Side-chain chemistry at an antibody interface with ribonuclease P protein

How does an antibody cover a surface where greasy and charged side chains sit next to each other? That was the problem posed by this site on the ribonuclease P protein component from Actinomycetes, a largely helical surface bordered by strand and loop. Burying nonpolar groups generally pays, whereas taking water from a charge costs energy unless a partner replaces it.

The target sequence was: MLPKQHKFTSPTDFSRTIKRGRRAGSRTVVVHLNEPDAGATPAHQGGPRVGLIVSKAVGNAVLRHRTSRRLRHVLASLFDALPPTVDIVVRALPASGGASSADLERDLRKALRRLGALHE

The starting antibody Fv was: VH: EVQLVQSGAEVKKPGASVKVSCKASGYNIFGRGIHWVRQAPGQGLEWIGGIYALFDVTIYRRKFQGRVTMTADTSTSTVYMELSSLRSEDTAVYYCARSTRAGLDYWGQGTLVTVSS VL: DVQVTQSPSSLSASVGDRVTITCRSSQSISESGLSYGISWYLHKPGKAPQLLIYETSKRASGVPDRFSGSGSGTDFTLTISSLQPEDFATYYCMQLLYLTLTFGQGTKVEIK

Modelled complex:
């Protein structure tokens, strides 16, 4: 059960991140990143907020659930390396349905590094 | 200050279940993992599994798959580890610990679980 | 599955000695695989384990500078440069990989 301050709570949060944010793509994922307030509110100071989109373009329900689970595991492992002030939307691309967790991790890290959002 | 406070010692019979709690304070438990580690008498540290509540992710060591369940209650900042079908070899001190980059930086005080006939 | 092997299983040393404990992982630590290196823990009977070293070489807050970690790939080392009486304990290395934790079997350090 995701804590409210780290979970996108509305379609508006998703749309704002996609429309106002910077983006970087890779073979399996696209990452949108936005810093909605340079003086981050107290609710945003507890760490990044993260959204995940896995659409029918990825495959059937089994592939979508597996892809979502793999991406959530990768995001969990990267959480401490993300800036605490960002909103992030990860969109799974069609190639992600056949990708291993290692492939997804490599591609997600690559996209995040291009956005300057990975502290390693 | 970060604290992890665990529930008290338990005595159980073989075949029963035990549910140990770990209440976190002094930080948000959101993206960071809480892991469970045990030490049986005369043995080393053994990882049981972890929970990452923000992502709705649980990971269990294969040895415990099917016998362990980890849950979180974010409203009380508490995680739970339930171990079922207890055997005498499950007698151990059970610890919860907070995960950070490549380390477990804060640990609960430990909960002794004794399984005996 | 990752296997982590410590050496030695136990050792005896005098106060002031340099002590070296090694840890070997069956799987290389790399950027892929979501690993931040090896961590080291001190554990005394009746107390919770204490983090000493994280990310292979970084000392945790409050840990004396006599403790140092090093290594890369599959081979890692904890060094205590000048053993103190309070350093009598069992030491564990641990690898976090893909959200999975693997502890070494432990090294008991006894002071002569």
């Amino acid at each position: 059960m995701l804590p409210k301050q780290h979970k996108f709570t509305s379609p508006t949060d998703f749309s704002r991140t996609i429309k106002r944010g910077r983006r970087a793509g890779s073979r399996t994922v696209v990452v949108h990143l936005n810093e909605p307030d340079a003086g981050a509110t107290p609710a945003h100071q507890g760490g990044p907020r993260v959204g995940l989109i896995v659409s029918k373009a990825v495959g059937n329900a089994v592939l979508r659930h597996r892809t979502s689970r793999r991406l959530r595991h990768v995001l969990a492992s990267l959480f401490d390396a993300l800036p605490p002030t960002v909103d992030i939307v990860v969109r799974a691309l069609p190639a992600s349905g056949g990708a291993s967790s290692a492939d997804l991790e490599r591609d997600l890290r690559k996209a995040l590094r291009r956005l300057g959002a990975l502290h390693e | 200050e970060v604290q992890l406070v665990q529930s008290g010692a338990e005595v159980k019979k073989p075949g029963a279940s035990v549910k140990v709690s770990c209440k976190a304070s002094g930080y948000n438990i959101f993206g960071r993992g809480i892991h469970w580690v045990r030490q049986a008498p005369g043995q080393g540290l053994e990882w049981i599994g972890g929970i990452y509540a923000l992502f709705d992710v649980t990971i269990y060591r294969r040895k415990f798959q099917g016998r362990v369940t980890m849950t979180a209650d974010t409203s009380t900042s508490t995680v739970y580890m339930e171990l079922s079908s207890l055997r005498s070899e499950d007698t151990a001190v059970y610890y919860c610990a907070r995960s950070t980059r490549a380390g477990l930086d804060y640990w609960g005080q430990g909960t002794l679980v004794t399984v005996s006939s | 599955d990752v296997q982590v092997t410590q050496s030695p299983s136990s050792l005896s040393a005098s106060v002031g000695d340099r002590v070296t404990i090694t840890c070997r992982s069956s799987q290389s630590i790399s950027e892929s695989g979501l690993s931040y290196g090896i961590s080291w823990y001190l554990h005394k009977p009746g107390k919770a384990p204490q983090l000493l070293i994280y990310e292979t070489s970084k000392r945790a807050s409050g840990v004396p500078d006599r403790f140092s970690g090093s290594g890369s790939g599959t081979d890692f080392t904890l060094t205590i440069s000048s053993l103190q009486p309070e350093d009598f304990a069992t030491y564990y290395c641990m690898q976090l990989l893909y959200l999975t934790l693997t502890f070494g079997q432990g090294t008991k350090v006894e002071i002569k």

Every structure and every effect on binding here came from computation, and none was measured. Numbering runs sequentially along each chain. Each design was compared with the reference, meaning the best design up to that point, initially the starting Fv.

1. The predicted affinity of the heavy-chain F55T design came out behind that of the reference. In CDR-H2, Phe55 had rested against the target's Val50, Leu75, Ala76 and Phe79, with a backbone hydrogen bond to Arg72. The threonine design gave no reliable pose, but so small and polar a residue probably left that nonpolar patch poorly covered.

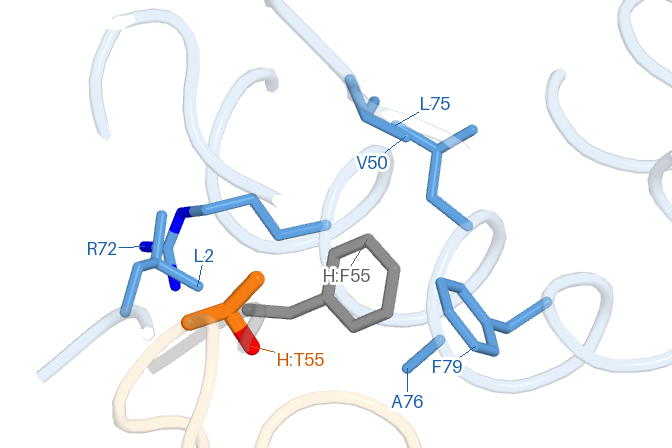
Heavy-chain F55T on the earlier pose, with the old side chain gray, the new one orange and target residues, including Val50, Leu75 and Phe79, blue. Here and below, any dashes link polar atoms that lie close in one sampled model; a bond that most other predictions lack is treated as absent in the text.

2. Heavy-chain R101K was computed to be affinity-neutral. This CDR-H3 arginine had leaned on target Asp80 and hydrogen-bonded to the backbone of target His119. Lysine stayed against Asp80 and traded the His119 bond for a backbone hydrogen bond to Asp80, apparently an even exchange. The reference kept arginine.

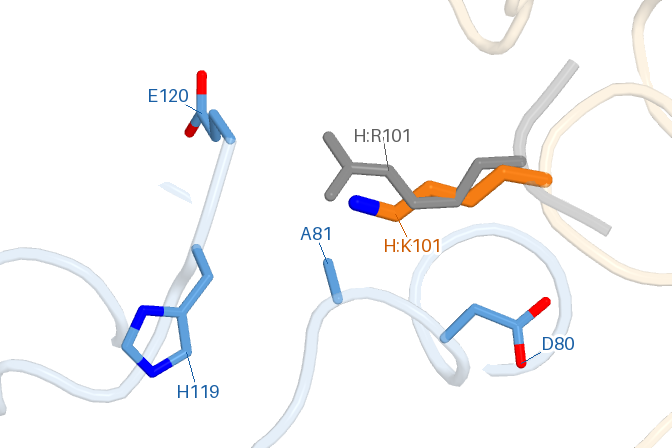
Heavy-chain R101K beside target Asp80 and His119.

3. For the binder carrying heavy-chain S99D, modelled association was disfavored relative to the reference. Ser99, in CDR-H3, had only grazed target Asp80. The new complex could not be placed confidently, though repulsion between two neighboring carboxylates was a plausible cause.

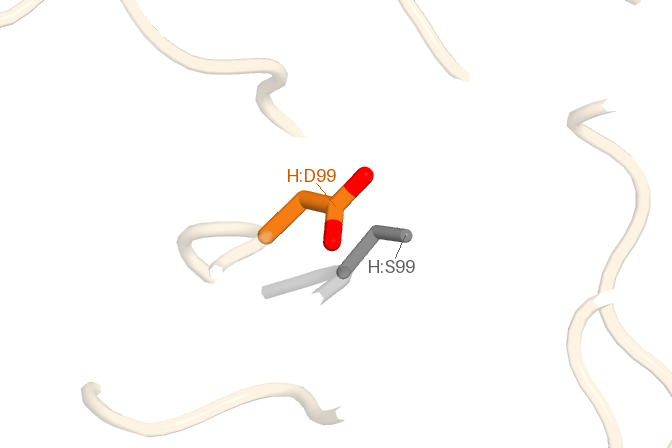
Heavy-chain S99D, with no target residue near enough to draw.

4. The heavy-chain G31W form was predicted to grip the target less tightly. This CDR-H1 glycine had lain just within reach of the target's His6 and Phe79. With no dependable pose for tryptophan, we could only infer that it lacked room or that the loop needed glycine's flexibility.

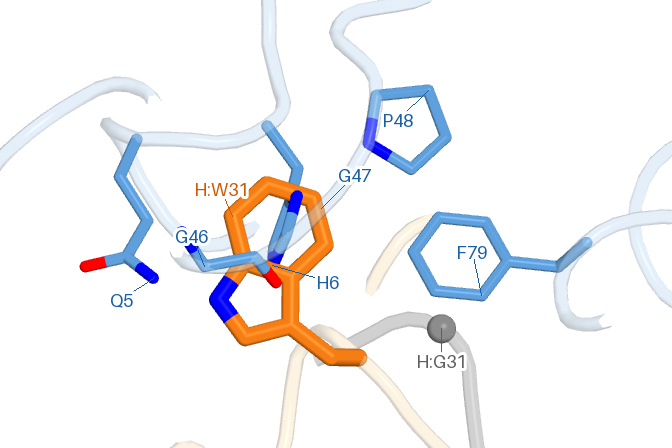
Heavy-chain G31W on the earlier pose, near target His6, Pro48 and Phe79.

5. With heavy-chain Y52F, computed affinity worsened. Tyr52, in CDR-H2, had sat against target Ala76, and the phenylalanine design had no well-defined pose. Only a hydroxyl was removed, which suggested that it mattered, although the Ala76 contact did not explain why.

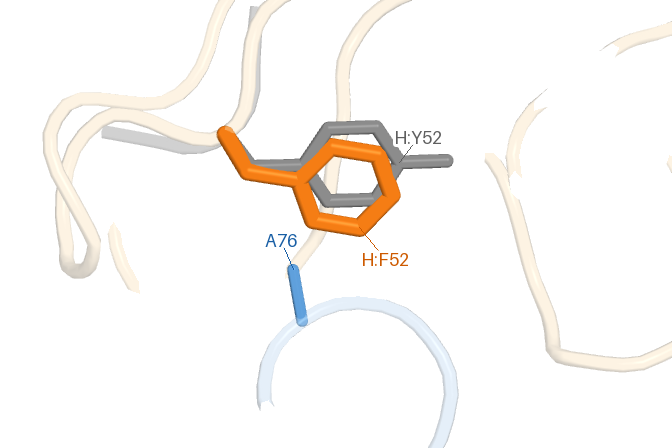
Heavy-chain Y52F beside target Ala76.

6. Relative to the reference, heavy-chain V57H made a poorer predicted binder. Val57, also in CDR-H2, had nestled against the target's Arg72 and His73. Histidine's placement was uncertain, but a larger, polar ring may have fitted badly where compact valine had sat.

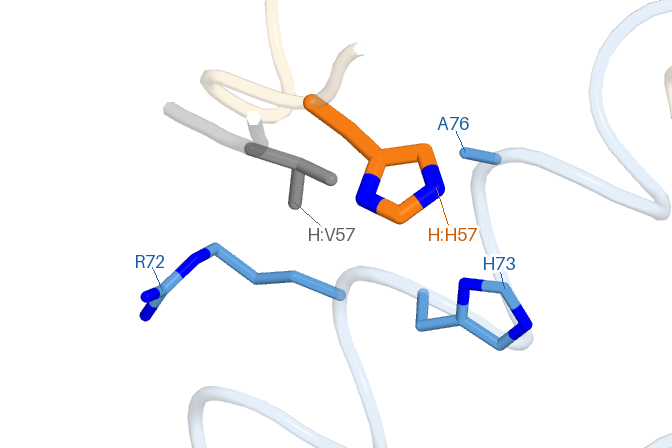
Heavy-chain V57H with target Arg72, His73 and Ala76.

7. Set against the reference, light-chain E31D came out behind in expected affinity. This CDR-L1 glutamate had made no persistent target contact, and aspartate yielded no trustworthy pose. The substitution kept the charge and shortened the side chain, and the contacts left the loss unexplained.

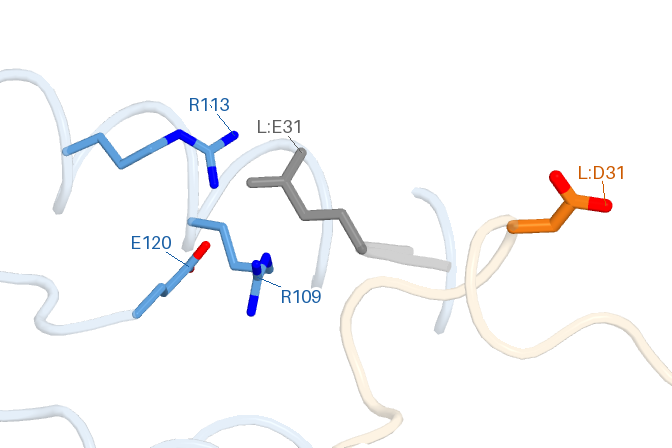
Light-chain E31D on the earlier pose, near target Arg109, Arg113 and Glu120.

8. The prediction for heavy-chain F55V was affinity-reducing. No convincing pose replaced the ring's contacts with target Val50, Leu75, Ala76 and Phe79. Valine is shaped like threonine but nonpolar, so the two designs together suggested that this position needed size as well as greasiness.

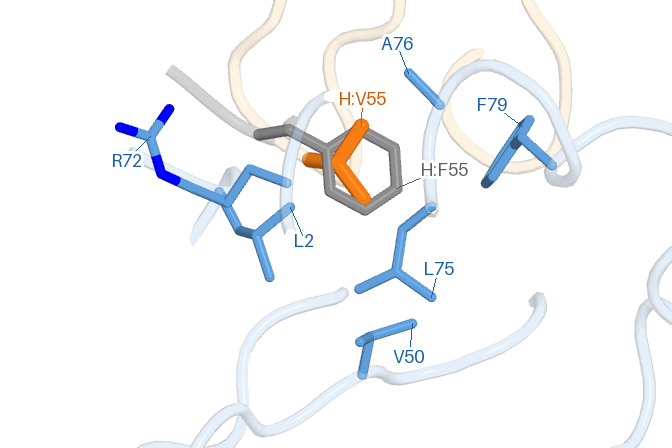
Heavy-chain F55V with target Val50, Leu75, Ala76 and Phe79.

9. With heavy-chain G31F, association was predicted to be less favorable than for the reference. Glycine's glancing contacts with target His6 and Phe79 again gave way to an unresolved pose. Both aromatic replacements were consistent with crowding or backbone strain, though small residues went untested.

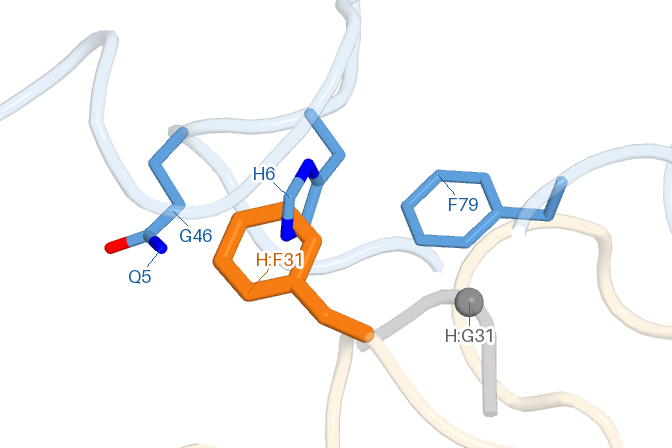
Heavy-chain G31F on the earlier pose, near target Gln5, His6 and Phe79.

10. The heavy-chain T58D form was expected to hold the target about as tightly as the reference. Thr58, in CDR-H2, had merely brushed target His73, and aspartate made no lasting contact. The position seemed peripheral, and the substitution was not kept.

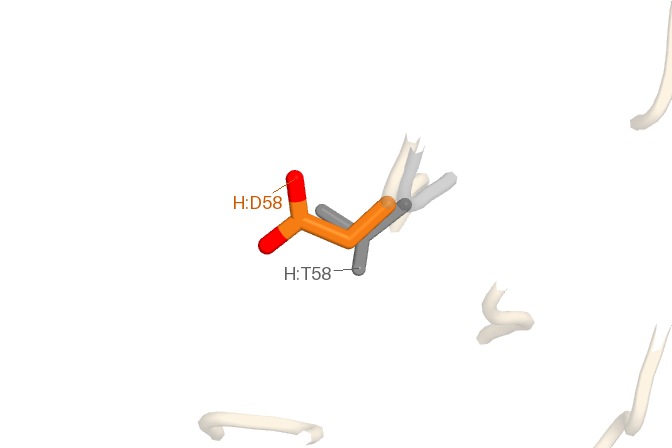
Heavy-chain T58D, with no target residue within drawing range.

11. With heavy-chain L54F, predicted affinity was maintained. This CDR-H2 leucine had touched the target's His6 and Phe79. Phenylalanine kept His6 and reached Lys7 and Val50 but let go of Phe79, so gains and losses may have cancelled. The reference stayed unchanged.

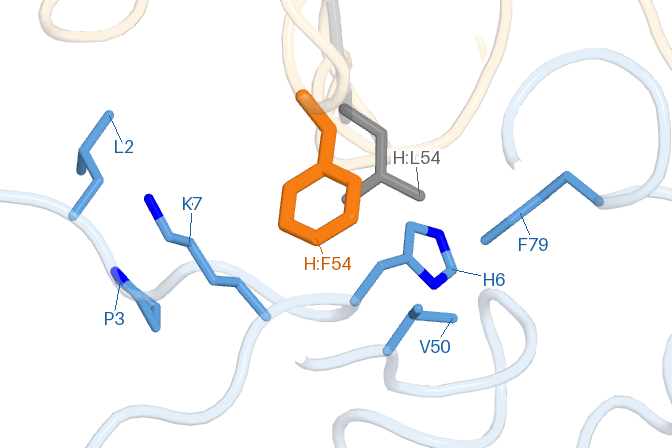
Heavy-chain L54F among target His6, Lys7, Val50 and Phe79.

12. Heavy-chain V57W made the Fv a poorer binder than the reference in the prediction. Valine's fit against target Arg72 and His73 was replaced by no reliable arrangement. As with histidine, the ring was probably too bulky so close to the helix.

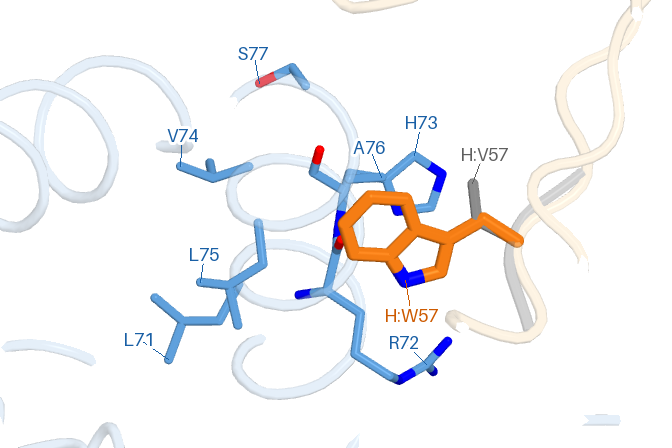
Heavy-chain V57W on the earlier pose, along target Leu71 through Ser77.

13. The modelled affinity of heavy-chain L54M came out ahead of the reference. Methionine retained leucine's contacts with target His6 and Phe79 and added Val50. Phenylalanine had reached Val50 while losing Phe79, whereas a flexible, unbranched chain could apparently meet both. This design became the reference.

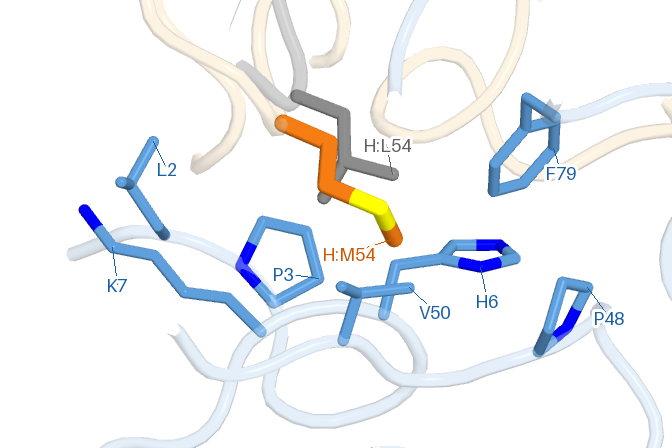
Heavy-chain L54M among target His6, Val50 and Phe79.

14. Light-chain Y36I was computed to be affinity-reducing. This CDR-L1 tyrosine, hydrogen-bonded to the backbone of target Ser77 in the starting Fv, only skimmed target Ala81 in the current reference. Isoleucine held no stable contact. Lost reach or the missing hydroxyl may have mattered, but so faint a contact explained little.

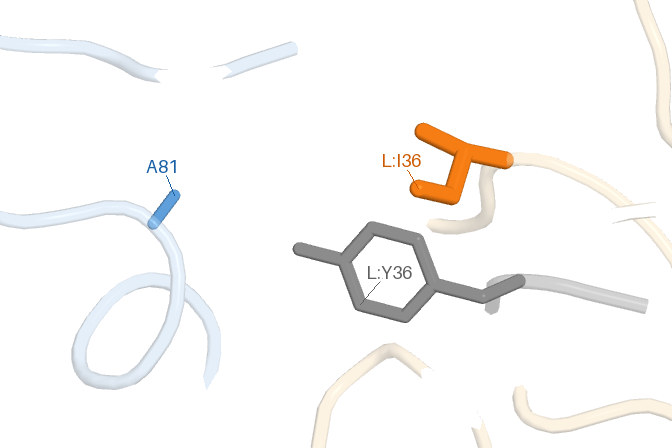
Light-chain Y36I beside target Ala81.

15. For the binder carrying light-chain Y98K, predicted association was strongly favored over the reference. In CDR-L3, tyrosine had found no consistent partner, whereas lysine formed a salt bridge with Glu105 on a target helix. The pose also shifted. Heavy-chain Tyr52 and Val57 gained contacts with target Phe79 and Ala76, respectively, and heavy-chain Ser99 hydrogen-bonded to target Asp80. Meanwhile, heavy-chain Phe30 left target Pro3, and light-chain Leu34 left target Ser77. The large gain probably reflected both the charge pair and this reseating. The design, still carrying heavy-chain L54M, became the reference.

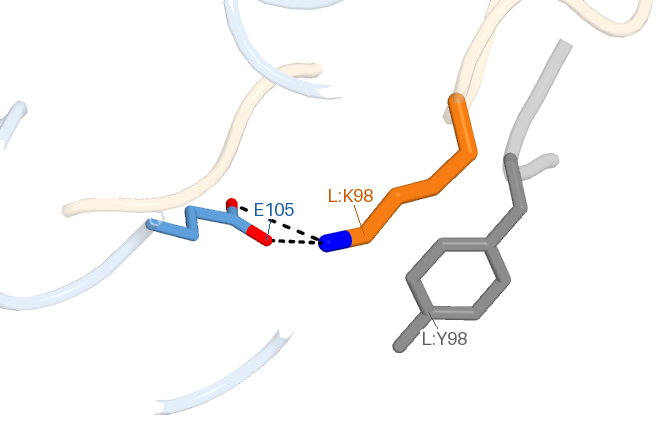
Light-chain Y98K beside target Glu105.

16. The light-chain S32G form was modelled as gripping the target about as tightly as the reference. Neither serine nor glycine at this CDR-L1 position engaged the target consistently, so presumably little was at stake. Serine stayed.

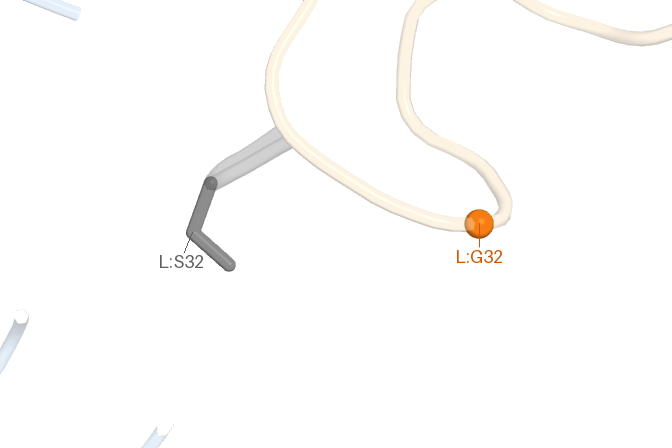
Light-chain S32G, with the old binder laid onto the new pose and no target residue close enough to draw.

17. With light-chain L96R, predicted affinity improved. This CDR-L3 leucine had scarcely reached target Asp80, while arginine lay against it and formed a salt bridge. Asp80 also gained a hydrogen bond from heavy-chain Tyr52 and a backbone-to-backbone bond with heavy-chain Arg101, but lost its salt bridge with heavy-chain Arg32. Two hydrogen bonds to the target backbone went as well, from heavy-chain Arg101 to His119 and from light-chain Tyr36 to Ala81. The new arrangement around the acid apparently outweighed those losses, and the substitution was kept.

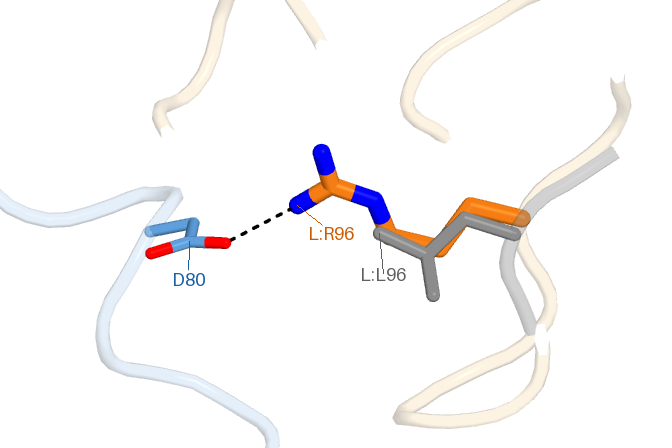
Light-chain L96R beside target Asp80.

The best design overall combined heavy-chain L54M with light-chain L96R/Y98K. It had a confidently modelled interface and was predicted to bind far better than the starting Fv.

Its sequence was: VH: EVQLVQSGAEVKKPGASVKVSCKASGYNIFGRGIHWVRQAPGQGLEWIGGIYAMFDVTIYRRKFQGRVTMTADTSTSTVYMELSSLRSEDTAVYYCARSTRAGLDYWGQGTLVTVSS VL: DVQVTQSPSSLSASVGDRVTITCRSSQSISESGLSYGISWYLHKPGKAPQLLIYETSKRASGVPDRFSGSGSGTDFTLTISSLQPEDFATYYCMQRLKLTLTFGQGTKVEIK

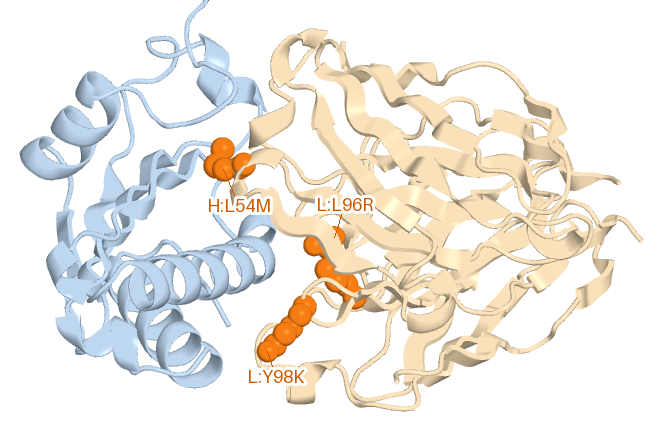
The whole final complex, with the target pale blue, the binder pale orange and side chains that differ from the start as orange spheres.

So what did this target want from a binder? Over its nonpolar patch around Val50, Ala76 and Phe79, the predictions favored a large aromatic ring at heavy-chain 55 and a flexible methionine at heavy-chain 54, with compact heavy-chain Val57 against the helix. For its acids, they favored positive partners from CDR-L3: light-chain Lys98 for Glu105, the largest gain, and light-chain Arg96 for Asp80, supported by hydrogen bonds from heavy-chain Tyr52 and Ser99.

In the heavy chain, the predictions argued against small residues at 55, rings at 31 or 57, aspartate at 99 and removing the Tyr52 hydroxyl. In the light chain, they favored keeping Tyr36 and Glu31, for less clear reasons. The favored binder covered the greasy patch without crowding it and met the neighboring acids with complementary charges.